An antibody Fv against a DUF1840 domain-containing protein

The starting design was an antibody Fv lying across a mostly helical face of a DUF1840 domain-containing protein from Pseudomonadota. All structures and binding effects here are a prediction model's plausible estimates, not measurements. Numbering is sequential along each chain.

Target: MLITFRCKAYANITMFGDVGLQMLKLMGHSETVPGAILANDVPQALEQLKAAVEVEKRKAANAEPENDSDEDAEPAISVNHRALPLIELLSAAVKEKCDVMWEST

Starting design: VH: QVQLVQSGAEVKKPGASVKVSCKASGYTVTDSFMNWVRQAPGQGLEWMGDILLGEGLPQYDKKFQGRVTMTRDTSISTAYMELSRLRSDDTAVYYCARPIGYYYDFFGKLVWGQGTTVTVSS VL: DIQMTQSPSFLSASVGDRVTITCRASQGIGFILAWYQQKPEKAPKRLIYAASFLQSGVPSRFSGSGSGTEFTLTISSLQPEDFATYYCQQKSDGTWTFGQGTKLEIK

Predicted complex (target, then binder):
């Protein structure tokens, strides 16, 4: 399953379904597909997603060098990189005050 | 209703250290950031750093790096900021501030502590 | 490092006036800017977040606009209780940077 996020102010963003559901959770939304966030609620969703990314960056930055096991797993890099396109879409939606919608594709 | 209550005013000599506490009451969320901000008399607001409360992971503004330590004790819902090697220009009101909300630092409102006056004089 | 510069540093106005305070960032911060009001001997209070979104419980005479490097706070009809110092604040880089403040005095 793929999930596509869209708004009038930005190009569509398509993700694998499990990644898209994770993004919805990090935005503080239910994992319901299809769905929407009204324009007035988009800034709150964006700040929640950015806060979640900051939490992961903080954990990565404070990892013990002697106990660094990031070579065995890549969860921090995948969250940060997977969220960037959606952060851009949500940012454009805040600026243009438009709704954000998503659906399975 | 979340409240942040800070420890009382302190008078210190240059070279000493001060540790300010900030206790949360009424609503406890461990996965958020506690921010520390100071304000010298007649001056603006200056961010010192924050701490991710659930993990106890601090971040410091480079102006204070090496002199500031931010910690917390989750069992009593209290955050701490310690500033060492005090100078007269560290005289300020010190505030703690955090967002209200569950698992995120965003839901519209910040809560501020009442402030702690620290005076550094010889 | 991101610097935030407010203008004016001091403003005197009458009740009923329209007041505008500006804030410039040294580099682009998108819309990740907040406006705070601080009264003497009180902690700051957030009025505006995400450049243009009004905090719950804040009177509608307050509004914000801007993106990138230039931002404004507007009070459409100044009231006696609006006597305070105003600060802009960015957090686009995961750190907080405040402007130097604008002291608003009522004639």
């Amino acid at each position: 399953m793929l999930i596509t996020f869209r708004c009038k102010a930005y190009a569509n963003i398509t993700m694998f379904g499990d990644v898209g559901l994770q993004m919805l959770k990090l935005m503080g939304h239910s994992e319901t597909v299809p769905g929407a966030i009204l324009a007035n609620d988009v800034p709150q969703a964006l700040e929640q997603l950015k806060a979640a990314v900051e939490v992961e960056k903080r954990k990565a930055a404070n990892a013990e060098p002697e106990n660094d096991s990031d070579e065995d797993a890549e969860p921090a890099i995948s969250v940060n990189h997977r969220a960037l396109p959606l952060i851009e879409l949500l940012s454009a939606a805040v600026k243009e005050k438009c709704d954000v919608m998503w659906e399975s594709t | 209703q979340v409240q942040l209550v800070q420890s009382g005013a302190e008078v210190k000599k240059p070279g000493a250290s001060v540790k300010v506490s900030c206790k949360a009451s009424g609503y406890t969320v461990t996965d958020s950031f506690m921010n520390w901000v100071r304000q010298a008399p007649g001056q603006g607001l200056e961010w010192m750093g924050d701490i991710l409360l659930g993990e106890g992971l601090p971040q410091y503004d480079k102006k204070f790096q090496g002199r500031v330590t931010m910690t917390r004790d989750t069992s009593i819902s209290t955050a701490y900021m310690e500033l060492s090697r005090l100078r007269s220009d560290d005289t300020a009101v010190y505030y703690c501030a955090r967002p209200i909300g569950y698992y995120y630092d965003f839901f519209g409102k910040l809560v501020w502590g009442q402030g702690t006056t620290v005076t550094v004089s010889s | 490092d991101i610097q935030m510069t407010q203008s004016p540093s001091f403003l005197s106005a009458s009740v009923g006036d329209r007041v505008t305070i500006t804030c410039r960032a040294s580099q682009g911060i998108g819309f990740i800017l907040a406006w705070y009001q601080q009264k003497p001997e009180k902690a700051p209070k957030r009025l505006i977040y995400a450049a243009s979104f009004l905090q719950s419980g804040v009177p509608s005479r307050f509004s914000g606009s801007g993106s990138g490097t230039e931002f404004t706070l507007t009070i459409s009809s100044l009231q006696p209780e609006d006597f305070a110092t105003y600060y802009c604040q960015q957090k686009s880089d995961g750190t907080w940077t405040f402007g130097q403040g604008t002291k608003l005095e009522i004639k």

The heavy chain gathered around target R58, which formed a salt bridge with heavy D50, hydrogen-bonded to the backbone of heavy L57, and lay against heavy F33, L57 and Q59. Heavy L52 met target V55, heavy E55 paired with target K59, and heavy Y104 and F106 reached target Q48 and E47, respectively. Light F31 and F53 covered a largely nonpolar patch around target V94, while light K91 paired with target E47. Each mutant was made from, and compared with, the best design so far, called the incumbent.

1. Heavy P58→N + light S52→Y was predicted to weaken binding. The proline had grazed target R58 and the serine target K97, and the mutant could not be placed reliably. Lost loop rigidity or the bulk of tyrosine may have been responsible.

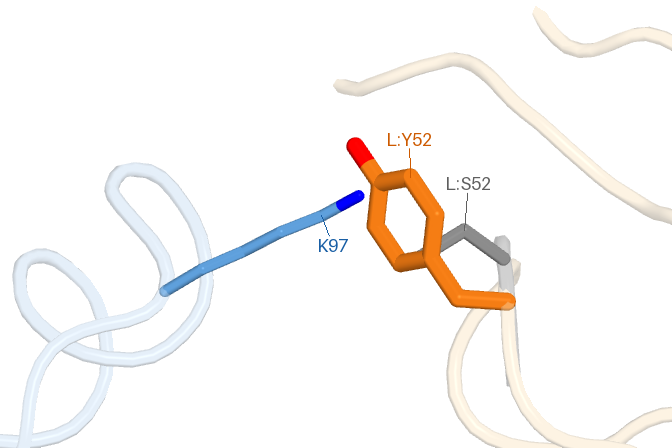
Light S52→Y near target K97, with the old side chain gray, the new one orange and the target blue. Here and below, any dashes link polar atoms that lie close in one sampled model; the text follows the consensus of the predictions, so the two can differ.

2. For the heavy F107→Y + light G30→S mutant, the modelled interface bound better, and it became the incumbent. In CDR-H3, the phenylalanine had only brushed target Q44, whereas tyrosine rested against target Q44 and E47. Heavy F33 also gained contact with target E54, and heavy L52 with target R58. Light position 30 made no lasting contact in either form, but neither substitution could be credited alone.

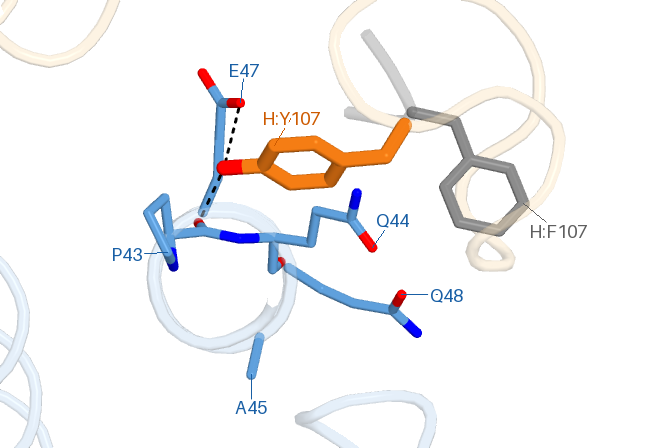
Heavy F107→Y near target Q44 and E47.

3. For heavy P58→F + heavy Y104→N, binding was expected to be weaker than the incumbent's. The pair removed the proline bordering target R58 and a ring lying against target Q44, and no dependable binding geometry emerged. A second setback involving this proline suggested that it shaped CDR-H2, although both mutants carried another change.

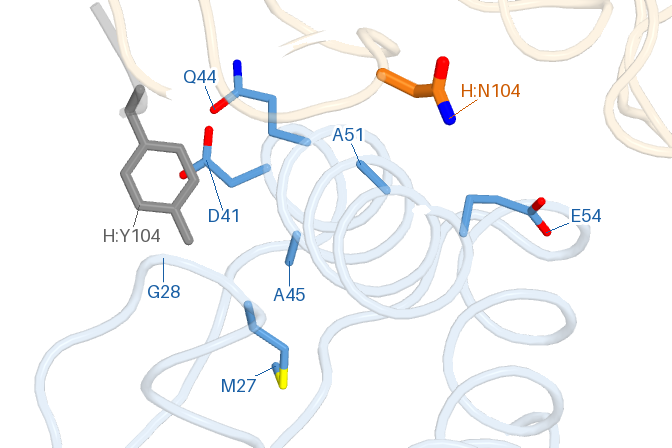
Heavy Y104→N, overlaid on the earlier design's pose, near target G28 and Q44.

4. Heavy I51→W + heavy Y102→L was predicted to weaken binding greatly. The isoleucine had made marginal contact with target R58, and the tyrosine had leaned on target Q48. The mutant's placement was uncertain, but a bulky tryptophan next to heavy D50 could have distorted the site that received target R58.

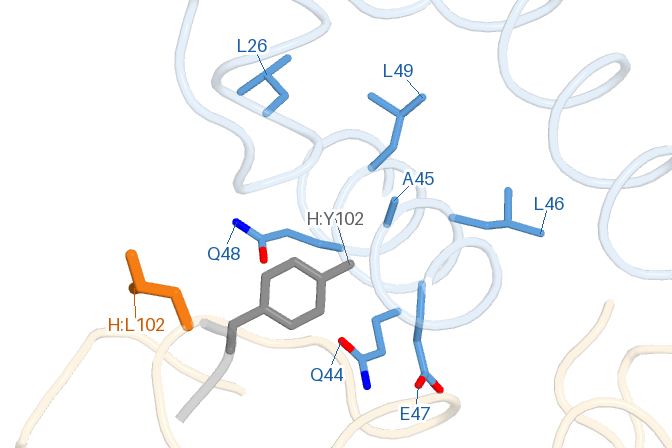
Heavy Y102→L, overlaid on the earlier design's pose, near target Q44 and Q48.

5. With heavy L52→I, the modelled interface bound about as well, and the incumbent stayed. Both isomers lay against target V55 and R58, so moving the branch point apparently preserved the nonpolar contact.

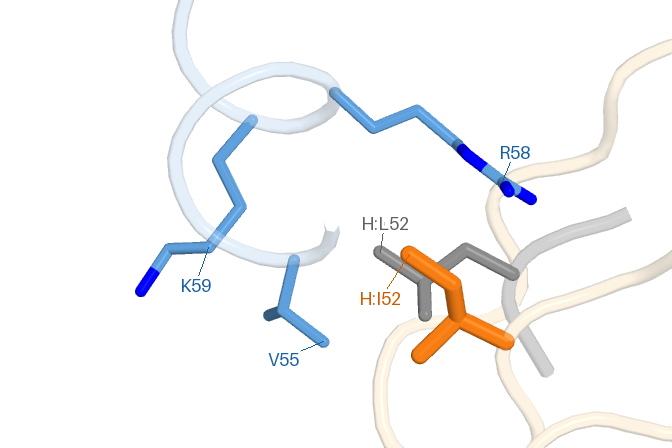
Heavy L52→I near target V55, R58 and K59.

6. For heavy Y107→V, expected binding was on par with the incumbent's, and tyrosine was kept. Valine held the contact with target Q44 but lost target E47, while heavy D31 gained a salt bridge to target K59. Either the ring was dispensable or the new charge pair made up for it.

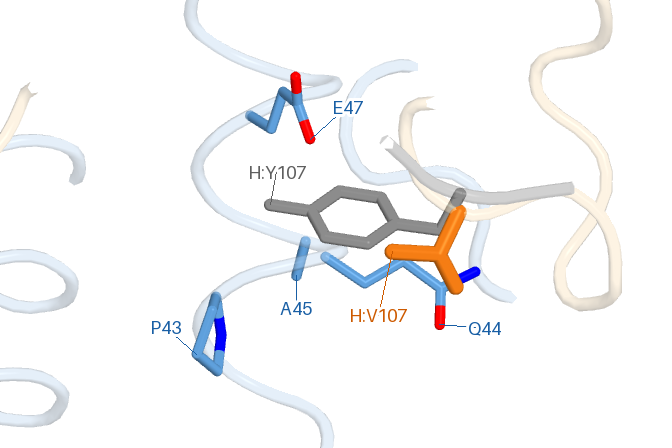
Heavy Y107→V near target Q44 and E47.

7. Heavy Y102→L alone was predicted to leave binding essentially unchanged and was not adopted. Leucine largely withdrew from target Q48, but the backbone of heavy D105 gained a hydrogen bond to that residue, and heavy L52 reached target K59. This pointed to heavy I51→W, alone or in combination, as the source of the large loss in mutant 4.

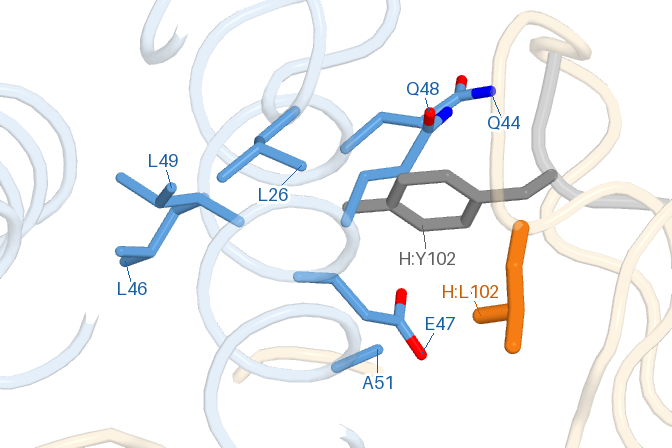
Heavy Y102→L near target L26 and Q48.

8. With light Y49→A, the modelled interface bound worse. This framework tyrosine had only skimmed target P43 and E47, yet without it the Fv found no convincing position. Such faint contacts did not explain the loss; the ring may have supported the neighbouring loops.

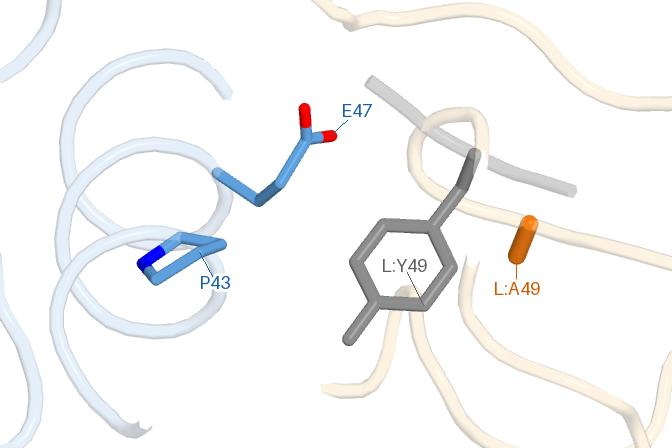
Light Y49→A near target P43 and E47.

9. For heavy L57→Q, binding was expected to be far weaker than the incumbent's. This CDR-H2 leucine had lain along target R58, K59 and N62, and the mutant gave no trustworthy complex. Arginine and lysine carry their charges on long hydrocarbon stems, which probably suited leucine better than a polar amide.

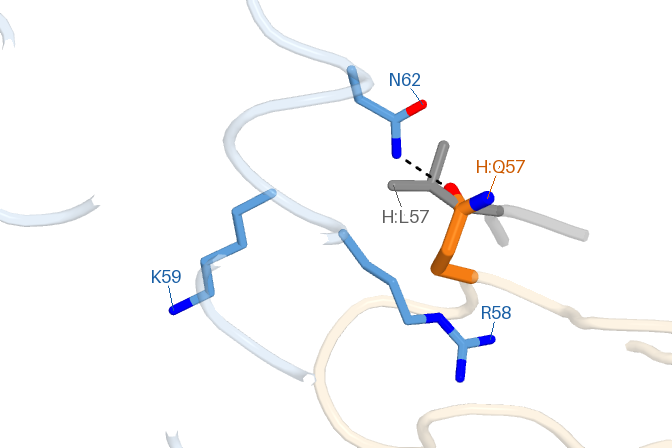
Heavy L57→Q near target R58, K59 and N62.

10. Heavy L57→I + light F31→R was predicted to weaken binding sharply, and the new contacts could not be assigned. Isoleucine branches close to the backbone and might have disturbed the hydrogen bond to target R58. Arginine put a charge where phenylalanine had covered target L46, S91 and V94. Either change could have accounted for the loss.

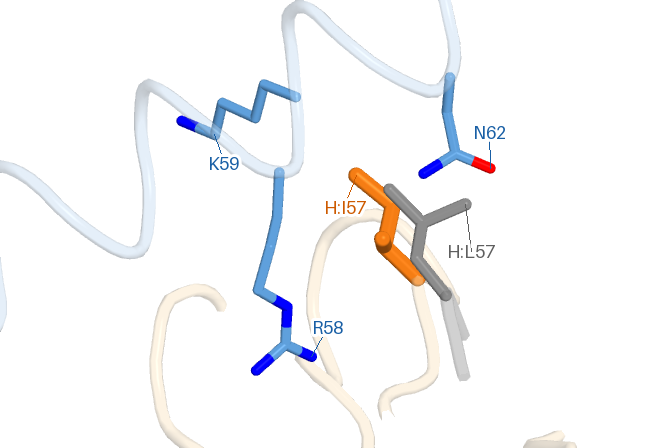
Heavy L57→I near target R58, K59 and N62.

11. With heavy Y103→F, the modelled interface bound much as before, and the incumbent stood. Without its hydroxyl, the ring settled against target G28, a loop residue it had previously only grazed, but the closer fit brought no evident benefit.

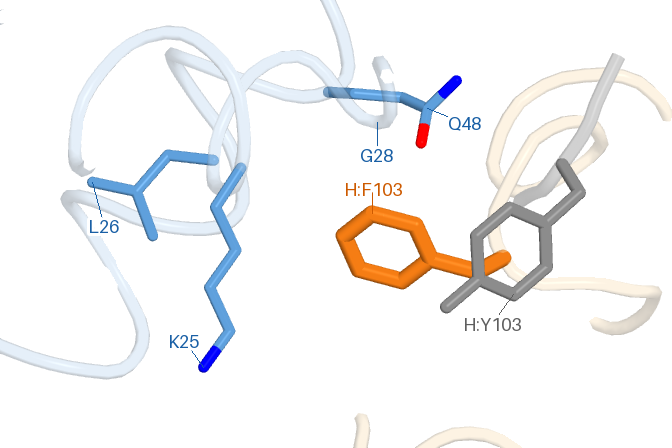
Heavy Y103→F near target L26 and G28.

12. For light I32→D, binding was expected to be stronger, and this mutant became the incumbent. In CDR-L1, isoleucine had scarcely reached target K50, whereas aspartate formed a salt bridge with it. Giving the lysine an opposite charge was the likeliest source of the gain. Heavy L52 also picked up target K59, and heavy F106 target Q44.

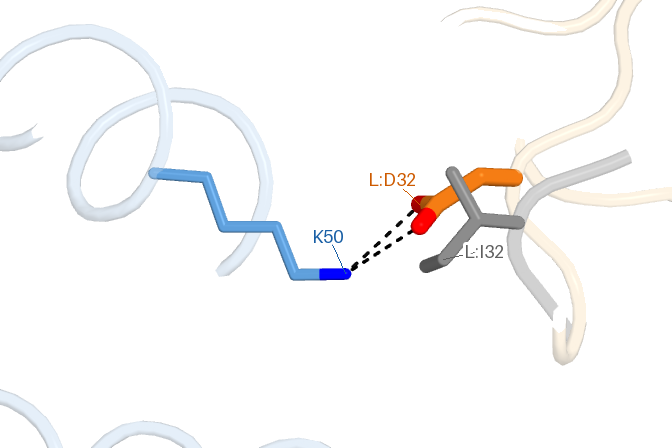
Light I32→D near target K50.

13. Heavy F33→Y + heavy Y104→H was predicted to weaken binding. The new CDR-H1 tyrosine stayed against target E54, V55 and R58 and added a hydrogen bond to the backbone of target E54. Histidine, however, lost the hold that heavy Y104 by then had on target H29 and S30. That loss may have outweighed the new bond, though a cost of burying the hydroxyl could not be excluded.

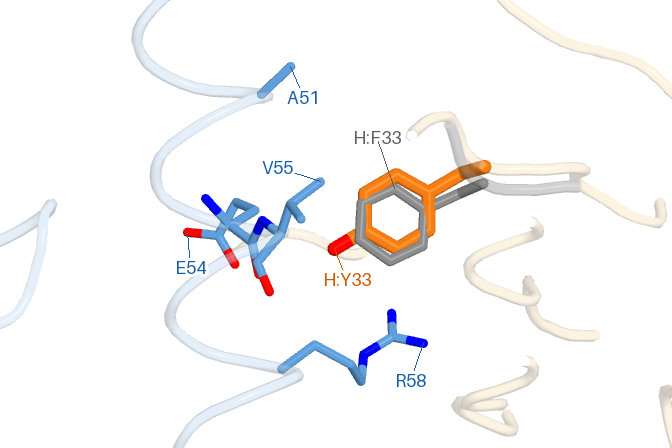
Heavy F33→Y near target E54, V55 and R58.

14. With heavy L110→I, the modelled interface bound about the same, and leucine stayed. Neither side chain engaged the target consistently from this CDR-H3 position. Heavy F106 lost its contact with target Q44 at no apparent cost.

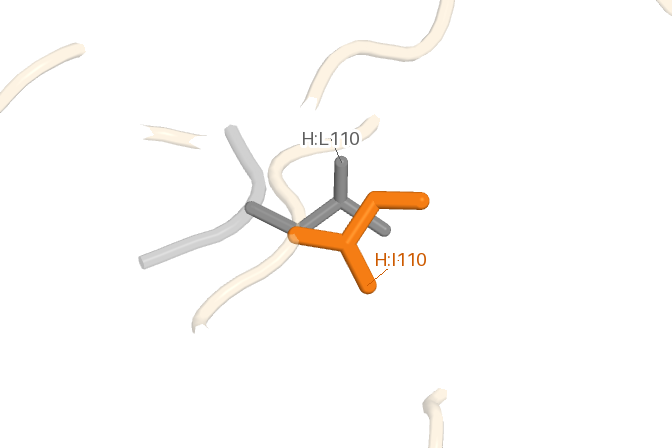
Heavy L110→I, with no target residue close enough to be drawn.

15. For heavy L52→I, now alongside light D32, binding was expected to be stronger, and the mutant replaced the incumbent. Isoleucine kept target V55 and R58 but released target K59. Heavy F33 traded target R58 for A51, heavy E55 lost its salt bridge to target K59, and heavy F106 left target Q44. Meanwhile, light A50 met target P43, and light S52 hydrogen-bonded to target K97. Since the same substitution had been neutral in mutant 5, its benefit seemed to depend on a reseating of the Fv in the new background.

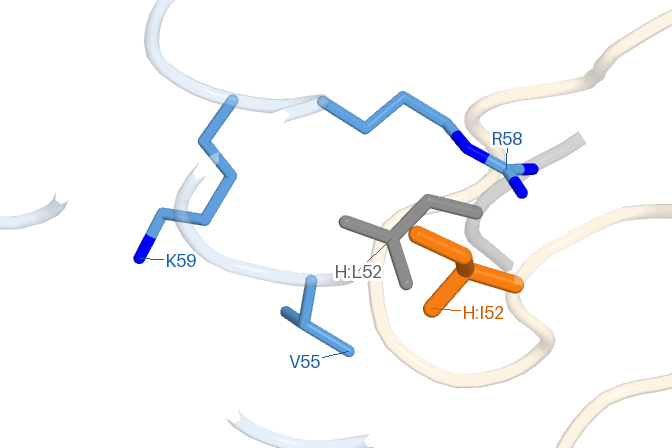
Heavy L52→I near target V55, R58 and K59.

16. Heavy G108→R was predicted to leave binding about unchanged and was not retained. Glycine had lightly touched target Q44, while arginine stretched across target Q44 and Q48. Heavy F33 regained target R58, but heavy Y104 lost target H29, so gains and losses may have cancelled.

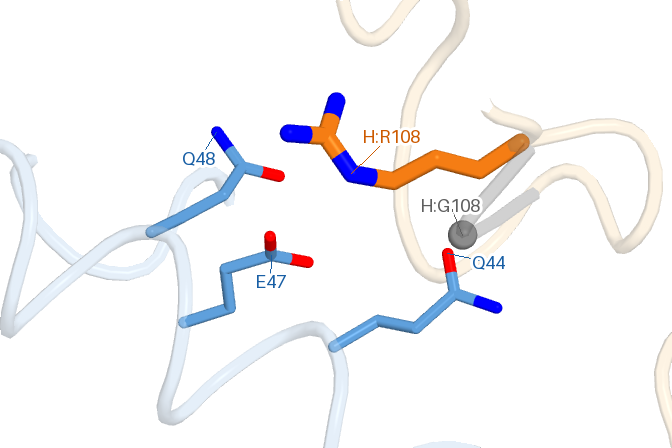
Heavy G108→R near target Q44, E47 and Q48.

17. With heavy D31→T, the modelled interface bound much the same, leaving the incumbent in place. Aspartate had just brushed target V55 and threonine made no persistent contact, consistent with a position on the rim of the site.

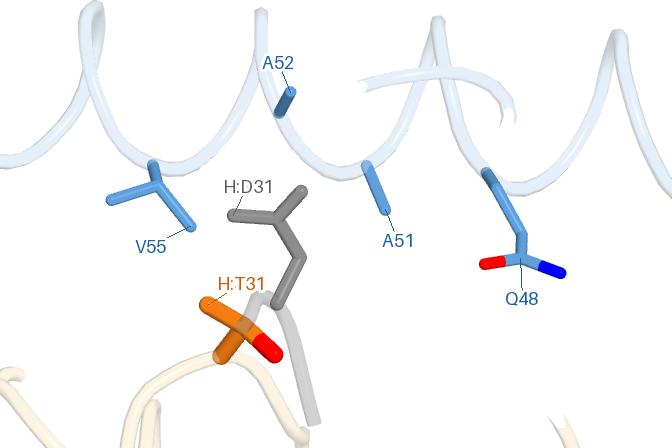
Heavy D31→T near target A51 and V55.

18. For light G94→S, binding was expected to be stronger than the incumbent's, and the substitution was kept. Glycine had made no stable contact from CDR-L3, whereas serine hydrogen-bonded to target E54. A small hydroxyl donor suits a carboxylate and probably explained the gain, perhaps helped by a stiffer loop.

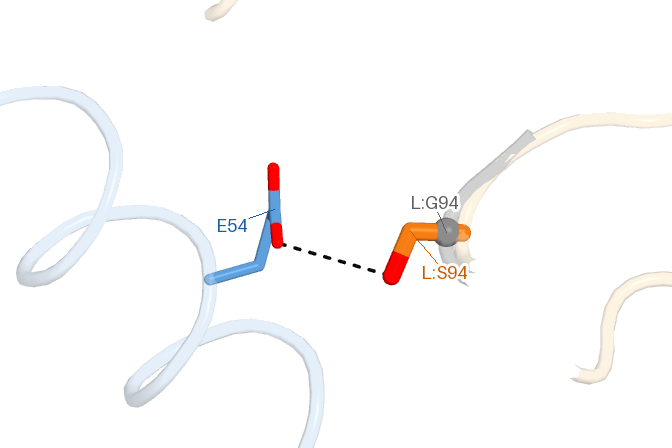
Light G94→S near target E54.

Mutant 18 was the best design overall, carrying heavy L52→I + heavy F107→Y + light G30→S + light I32→D + light G94→S. Its predicted binding was far better than the starting design's, although its interface was modelled with only moderate confidence.

Final design: VH: QVQLVQSGAEVKKPGASVKVSCKASGYTVTDSFMNWVRQAPGQGLEWMGDIILGEGLPQYDKKFQGRVTMTRDTSISTAYMELSRLRSDDTAVYYCARPIGYYYDFYGKLVWGQGTTVTVSS VL: DIQMTQSPSFLSASVGDRVTITCRASQGISFDLAWYQQKPEKAPKRLIYAASFLQSGVPSRFSGSGSGTEFTLTISSLQPEDFATYYCQQKSDSTWTFGQGTKLEIK

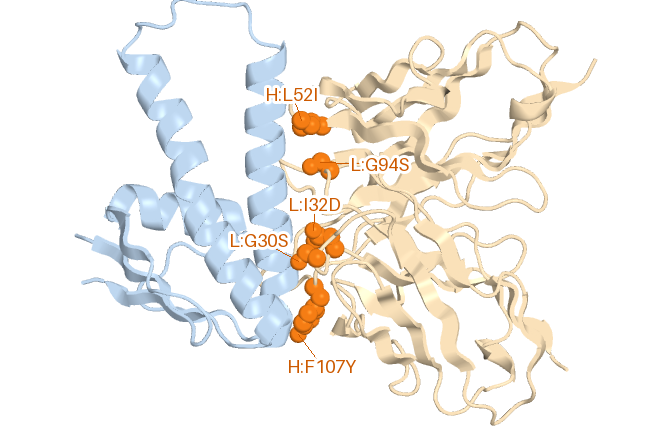
The whole final complex, with the target pale blue, the binder pale orange and the side chains that differ from the start as orange spheres.

On the heavy side, the predictions favored an acid at position 50 for target R58, with nonpolar side chains around that arginine and target V55: phenylalanine at heavy 33, isoleucine at heavy 52 and especially leucine at heavy 57. On the light side, the favored design retained rings at positions 31 and 53 over the target V94 patch, with light Y49 beside target P43 and Q44. Its polar partners were closely matched: light D32 with target K50, light K91 with target E47, light S94 with target E54 and light S52 with target K97.

Heavy positions 31, 102, 103, 107, 108 and 110 tolerated the single substitutions tried. The predictions argued against a polar amide at heavy 57, truncation of light Y49 and, by inference, great bulk at heavy 51. Less certainly, because these came only in pairs, they discouraged replacing heavy P58 or Y104, putting tyrosine at heavy 33 or light 52, and placing a positive charge at light 31.